# Fitting a nanobody to the β-sheet of a DUF3887 protein

The surface covered by this nanobody is a stretch of β-strands and adjoining loops, where aromatic and aliphatic side chains lie among charged ones. It belongs to a DUF3887 domain-containing protein from *Thalassotalea*.

Target sequence: MLKRIFVLLPLILSSPFTFAEENEVSGSVVDIPLTNDAKVFSRYDDDFPAILTFFSQLSEAEIKSFYDEQLGAPVSSETVYGRLELKYSQDNKSFRVIIDSLQENHREVDVLVSE

Starting nanobody: QVQLVESGGGLVQAGGSLRLSCAASGRTLGKYLMGWFRQAQGKEREFVATIRWSDGSTYYTNSVKGRFTISRDDATNTVYLQMNSLKPEDTAIYYCAAAVVVGSRDYEEEDRYDYWGQGTQVTVSS

Each round tested one or more mutations on the baseline, the best design up to that point. Residues are numbered sequentially along each chain, not by an antibody scheme. All structures and binding effects here are computed and would need confirming by experiment.

## Round 1: Tyr32→Phe

This mutation removed a hydroxyl from CDR1, the nanobody's first binding loop. The starting design had no reliable pose, so Tyr32's partners were unknown. Predicted affinity fell. The variant could not be placed reliably either, leaving the drop unexplained.

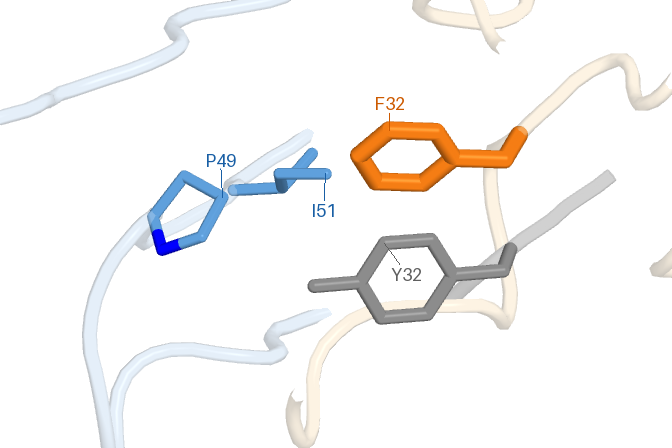
Tyr32→Phe near target Pro49 and Ile51, with the old side chain in gray, the new one in orange and target residues in blue. Throughout, dashed lines are the polar contacts of just the one model drawn; only those that persist from model to model count as bonds in the text.

## Round 2: Val100→Thr + Arg105→His

Two CDR3 residues changed together, neither with established contacts. The pair was predicted to diminish binding. With the pose still unresolved, there was no structural explanation, and the starting design remained the baseline.

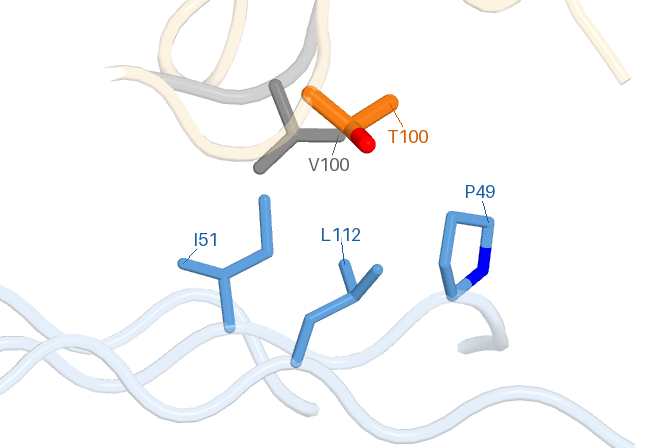
Val100→Thr with target Pro49, Ile51 and Leu112, the old binder laid onto the new pose.

## Round 3: Glu109→Pro

Proline replaced a flexible, acidic CDR3 residue whose partners were also unknown. Predicted affinity rose, and the variant became the baseline.

A credible pose now emerged, with Pro109 resting against target Tyr81. Proline's ring often pairs well with an aromatic face, and it probably offered this tyrosine a better surface than glutamate had.

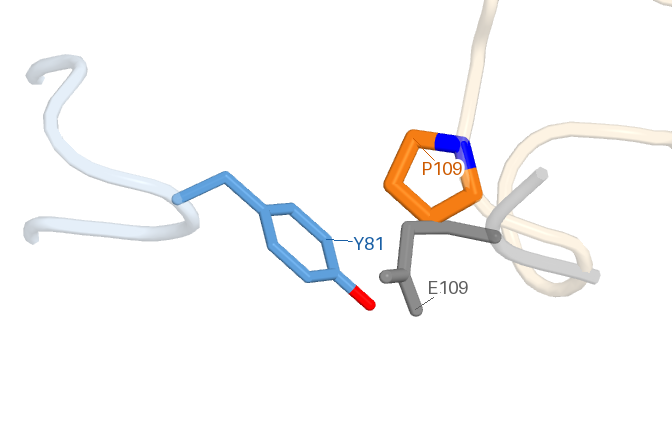
Glu109→Pro beside target Tyr81.

## Round 4: Thr28→Ile + Asp111→Leu

Thr28 in CDR1 had no consistent contact with the target, while Asp111 in CDR3 grazed target Tyr81. Making both hydrophobic was predicted to diminish binding sharply. The complex lost its defined pose, and either mutation could have been responsible.

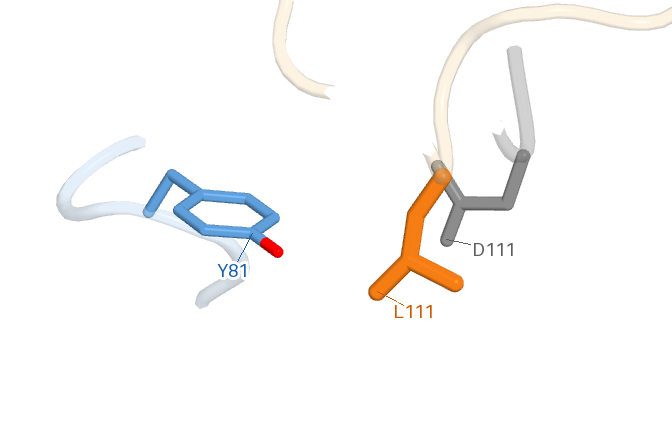
Asp111→Leu near target Tyr81.

## Round 5: Pro109→Gly

Glycine removed the ring that lay against target Tyr81. Predicted affinity fell, so proline stayed. The variant had no dependable pose, plausibly because glycine left the tyrosine without a side chain to lean on.

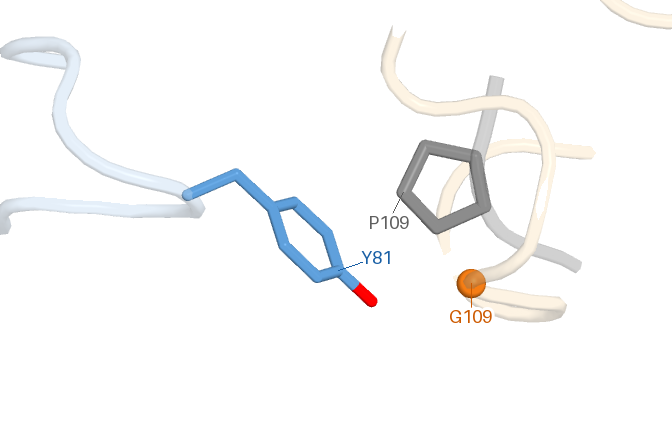
Pro109→Gly with target Tyr81.

## Round 6: Pro109→Trp

The same partner of target Tyr81 next became a large aromatic residue. Predicted affinity held about level, and the baseline kept proline.

Trp109 also lay against Tyr81, while target Arg83 traded its salt bridge with nanobody Glu108 for one with nanobody Asp106. Since proline and tryptophan both outperformed glutamate and glycine, nonpolar contact probably mattered more here than proline's rigidity.

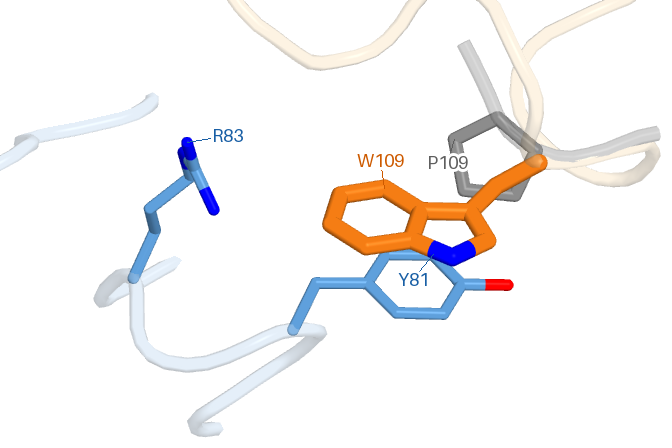
Pro109→Trp with target Tyr81 and Arg83.

## Round 7: Asp111→Glu + Asp114→Tyr

Both CDR3 aspartates made only glancing contact, Asp111 with target Tyr81 and Asp114 with target Arg96. Their replacement was predicted to diminish binding. No trustworthy pose remained to suggest which change had hurt, and neither was kept.

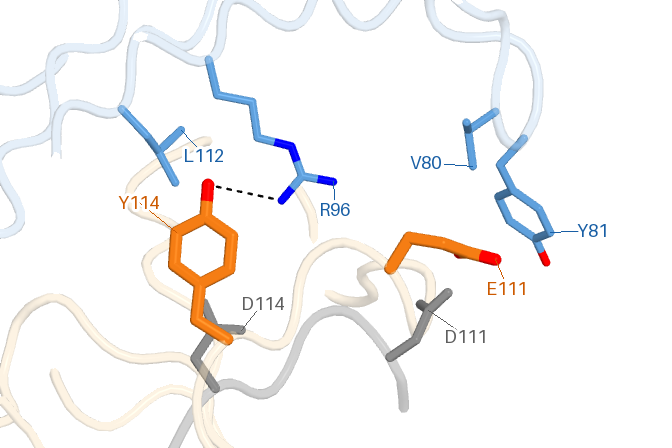
Asp111→Glu + Asp114→Tyr with target Val80, Tyr81, Arg96 and Leu112.

## Round 8: Lys31→Ser

Lys31 in CDR1 lay along target Tyr44, formed a salt bridge with target Asp47, and hydrogen-bonded to the target backbone at Asp47 and Pro49. With serine in its place, predicted affinity fell steeply.

The nanobody's placement became uncertain. Lysine offers a hydrocarbon stem for an aromatic ring and a positive tip for nearby oxygens, and short, neutral serine probably could replace neither.

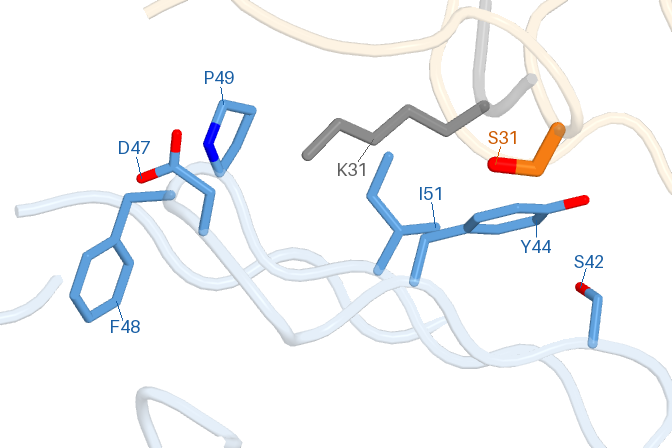
Lys31→Ser among target residues including Tyr44, Asp47 and Pro49.

## Round 9: Gly30→Ile + Asp111→His

Gly30 in CDR1 hydrogen-bonded through its backbone to target Tyr44, and Asp111 still only brushed target Tyr81. Together, the mutations were predicted to boost binding greatly, and both joined Pro109 in the baseline.

Ile30 settled against Tyr44. His111 nestled among target Val80, Tyr81 and Glu85, hydrogen-bonding to Glu85 and, through its backbone, to target Arg96. Elsewhere, nanobody Val102 left target Ile98 and Asp110 for Ser42, and nanobody Arg27 exchanged packing against target Asp47 for a hydrogen bond to the backbone of target Phe48.

Isoleucine added nonpolar surface, and histidine likely suited the acidic Glu85 better than aspartate had. Neither was tested alone, so the credit belongs to the pair.

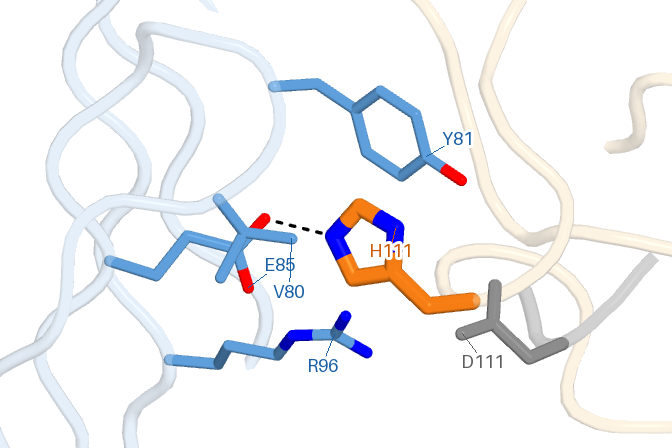
Asp111→His with target Val80, Tyr81, Glu85 and Arg96.

## Round 10: Val102→Leu

Val102 in CDR3 now sat against target Ser42, Tyr44 and Ile51, its backbone hydrogen-bonded to Ser42. Predicted affinity fell sharply with leucine.

Leu102 lost those contacts and met target Asp110 instead. Nanobody Gly103 gained a backbone hydrogen bond to target Thr53, but nanobody Arg112 lost its salt bridge to Asp110. The longer side chain probably did not fit valine's site and displaced the loop.

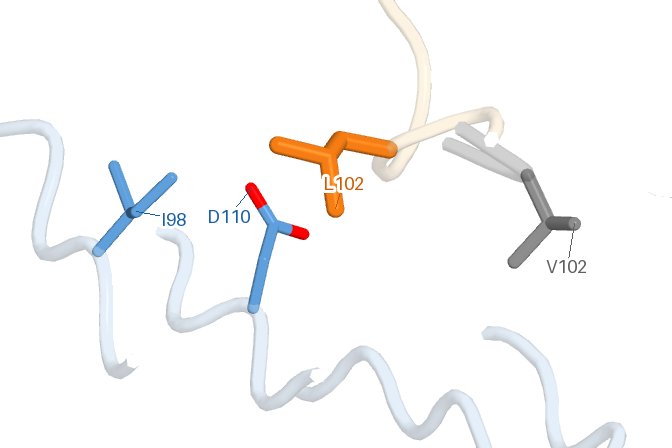
Val102→Leu with target Ile98 and Asp110, the old binder laid onto the new pose.

## Round 11: Ser54→Pro + Ser104→Gly

Ser54 in CDR2 skimmed target Tyr44. Ser104 in CDR3 rested on target Phe41 and hydrogen-bonded to target Glu108 through both backbone and side chain. The double mutation was predicted to diminish binding severely.

Pro54 still only skimmed Tyr44, whereas Gly104 kept just a faint contact with Phe41. Nanobody Val102 also came away from target Ser42 and Tyr44. These losses suggest a loosened CDR3, although proline may have contributed.

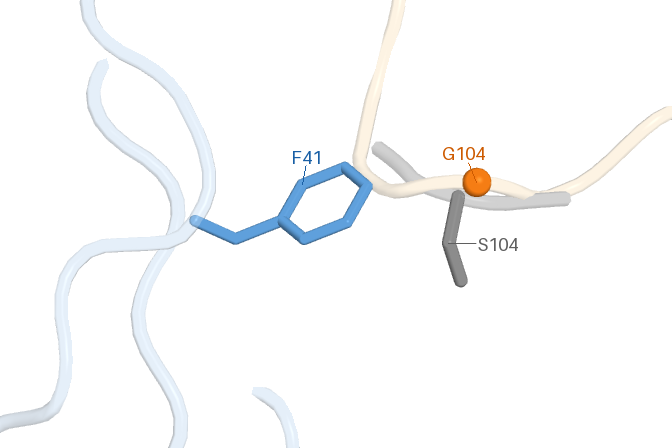
Ser104→Gly with target Phe41, the old binder laid onto the new pose.

## Round 12: Asp114→Tyr

In this baseline, Asp114 formed a salt bridge with target Arg96. When tyrosine replaced it, this time as a lone mutation, predicted affinity fell a long way. No clear pose survived, and losing the negative charge opposite the arginine was the likely cause.

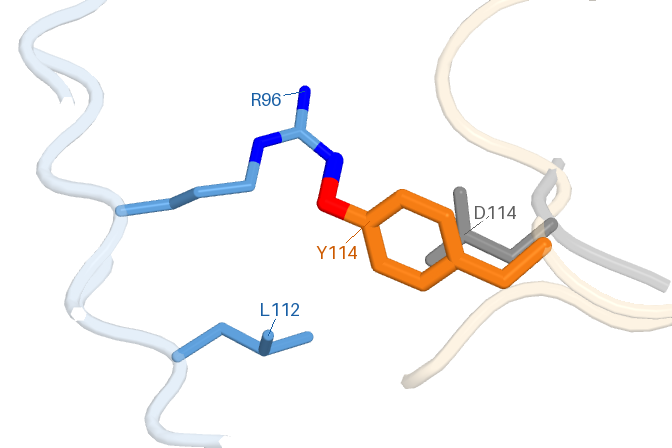
Asp114→Tyr with target Arg96 and Leu112.

## Round 13: Val102→Asp + Gly103→Trp

Val102 contacted target Ser42, Tyr44 and Ile51, while neighboring Gly103 lightly touched target Phe41, Thr53, Glu108 and Asp110. The pair was predicted to diminish binding greatly.

The variant could not be positioned with any certainty. A charge beside nonpolar residues could have been costly, as could a bulky ring where glycine had passed close to the sheet.

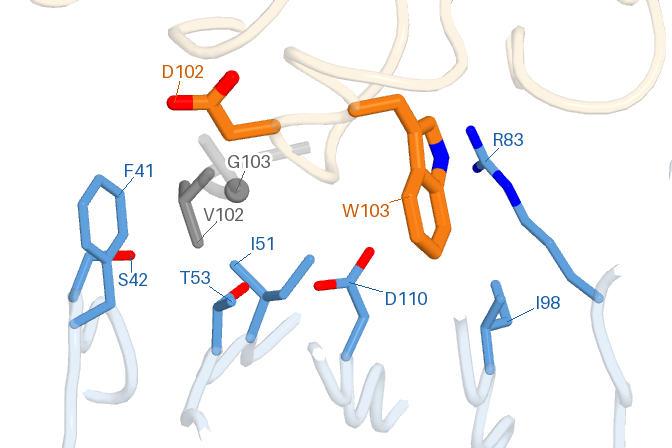
Val102→Asp + Gly103→Trp laid onto the earlier design's pose, with target residues including Phe41, Ser42, Ile51, Thr53 and Asp110.

## Round 14: Val102→Ala

Alanine trimmed two methyl groups from the valine facing target Ser42, Tyr44 and Ile51. Predicted affinity rose, and the mutation entered the baseline.

Ala102 kept the backbone hydrogen bond to Ser42 and fitted against target Tyr44, Ile51 and Leu52. Nanobody Gly103 added a backbone hydrogen bond to target Thr53. The smaller residue probably let the loop lie closer to the sheet and make both bonds, whereas leucine had gained one but lost the other.

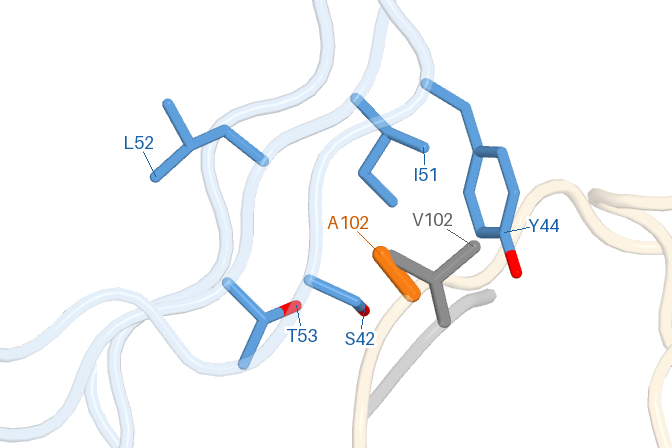
Val102→Ala with target Ser42, Tyr44, Ile51, Leu52 and Thr53.

## Round 15: Arg112→Tyr

Arg112 in CDR3 lay against target Ile98 and formed a salt bridge with target Asp110, but also sat near the target's positive Arg83 and Arg96. Tyrosine was predicted to diminish binding sharply, so arginine stayed.

Tyr112 contacted Arg83 and Ile98 and hydrogen-bonded to the backbone of target Val80, and nanobody Arg27 gained a salt bridge with target Asp47. However, the Asp110 bridge disappeared, and nanobody Ala102 lost its hold on target Ser42, Tyr44 and Leu52. That bridge may have helped position the loop, outweighing the nearby repulsion.

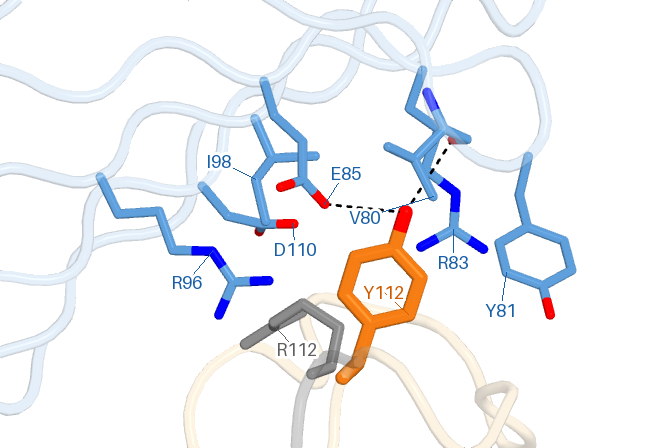
Arg112→Tyr among target residues including Val80, Arg83, Arg96, Ile98 and Asp110.

## What this target wants from a binder

The best design came from round 14 and carried Gly30→Ile + Val102→Ala + Glu109→Pro + Asp111→His. Its predicted affinity was far above that of the start, and its modelled interface was well defined.

Final nanobody: QVQLVESGGGLVQAGGSLRLSCAASGRTLIKYLMGWFRQAQGKEREFVATIRWSDGSTYYTNSVKGRFTISRDDATNTVYLQMNSLKPEDTAIYYCAAAVVAGSRDYEPEHRYDYWGQGTQVTVSS

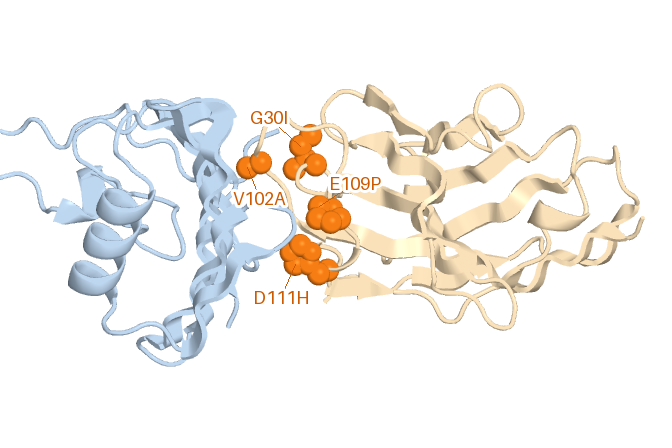
The final complex, with the target in pale blue, the nanobody in pale orange and side chains that differ from the start as orange spheres.

In CDR1, the predictions favor a long, positive side chain at position 31 to span target Tyr44 and Asp47. They also favor nonpolar Ile30 against Tyr44, in combination with CDR3's His111 beside target Glu85.

CDR3 carries most of the modelled interface. There the predictions favor a small residue at 102, with Gly103 and Ser104 lying along the sheet, and a proline or tryptophan ring at 109 against target Tyr81. Nanobody Val100 covers the target's nonpolar Pro49, Ile51 and Leu112. Complementary charges complete the fit: positive at 112 for target Asp110, and negative at 114 for target Arg96.

The predictions argue against adding bulk at 102, stripping the side chain from 109, or replacing the charged residues at 31, 112 and 114 with neutral ones.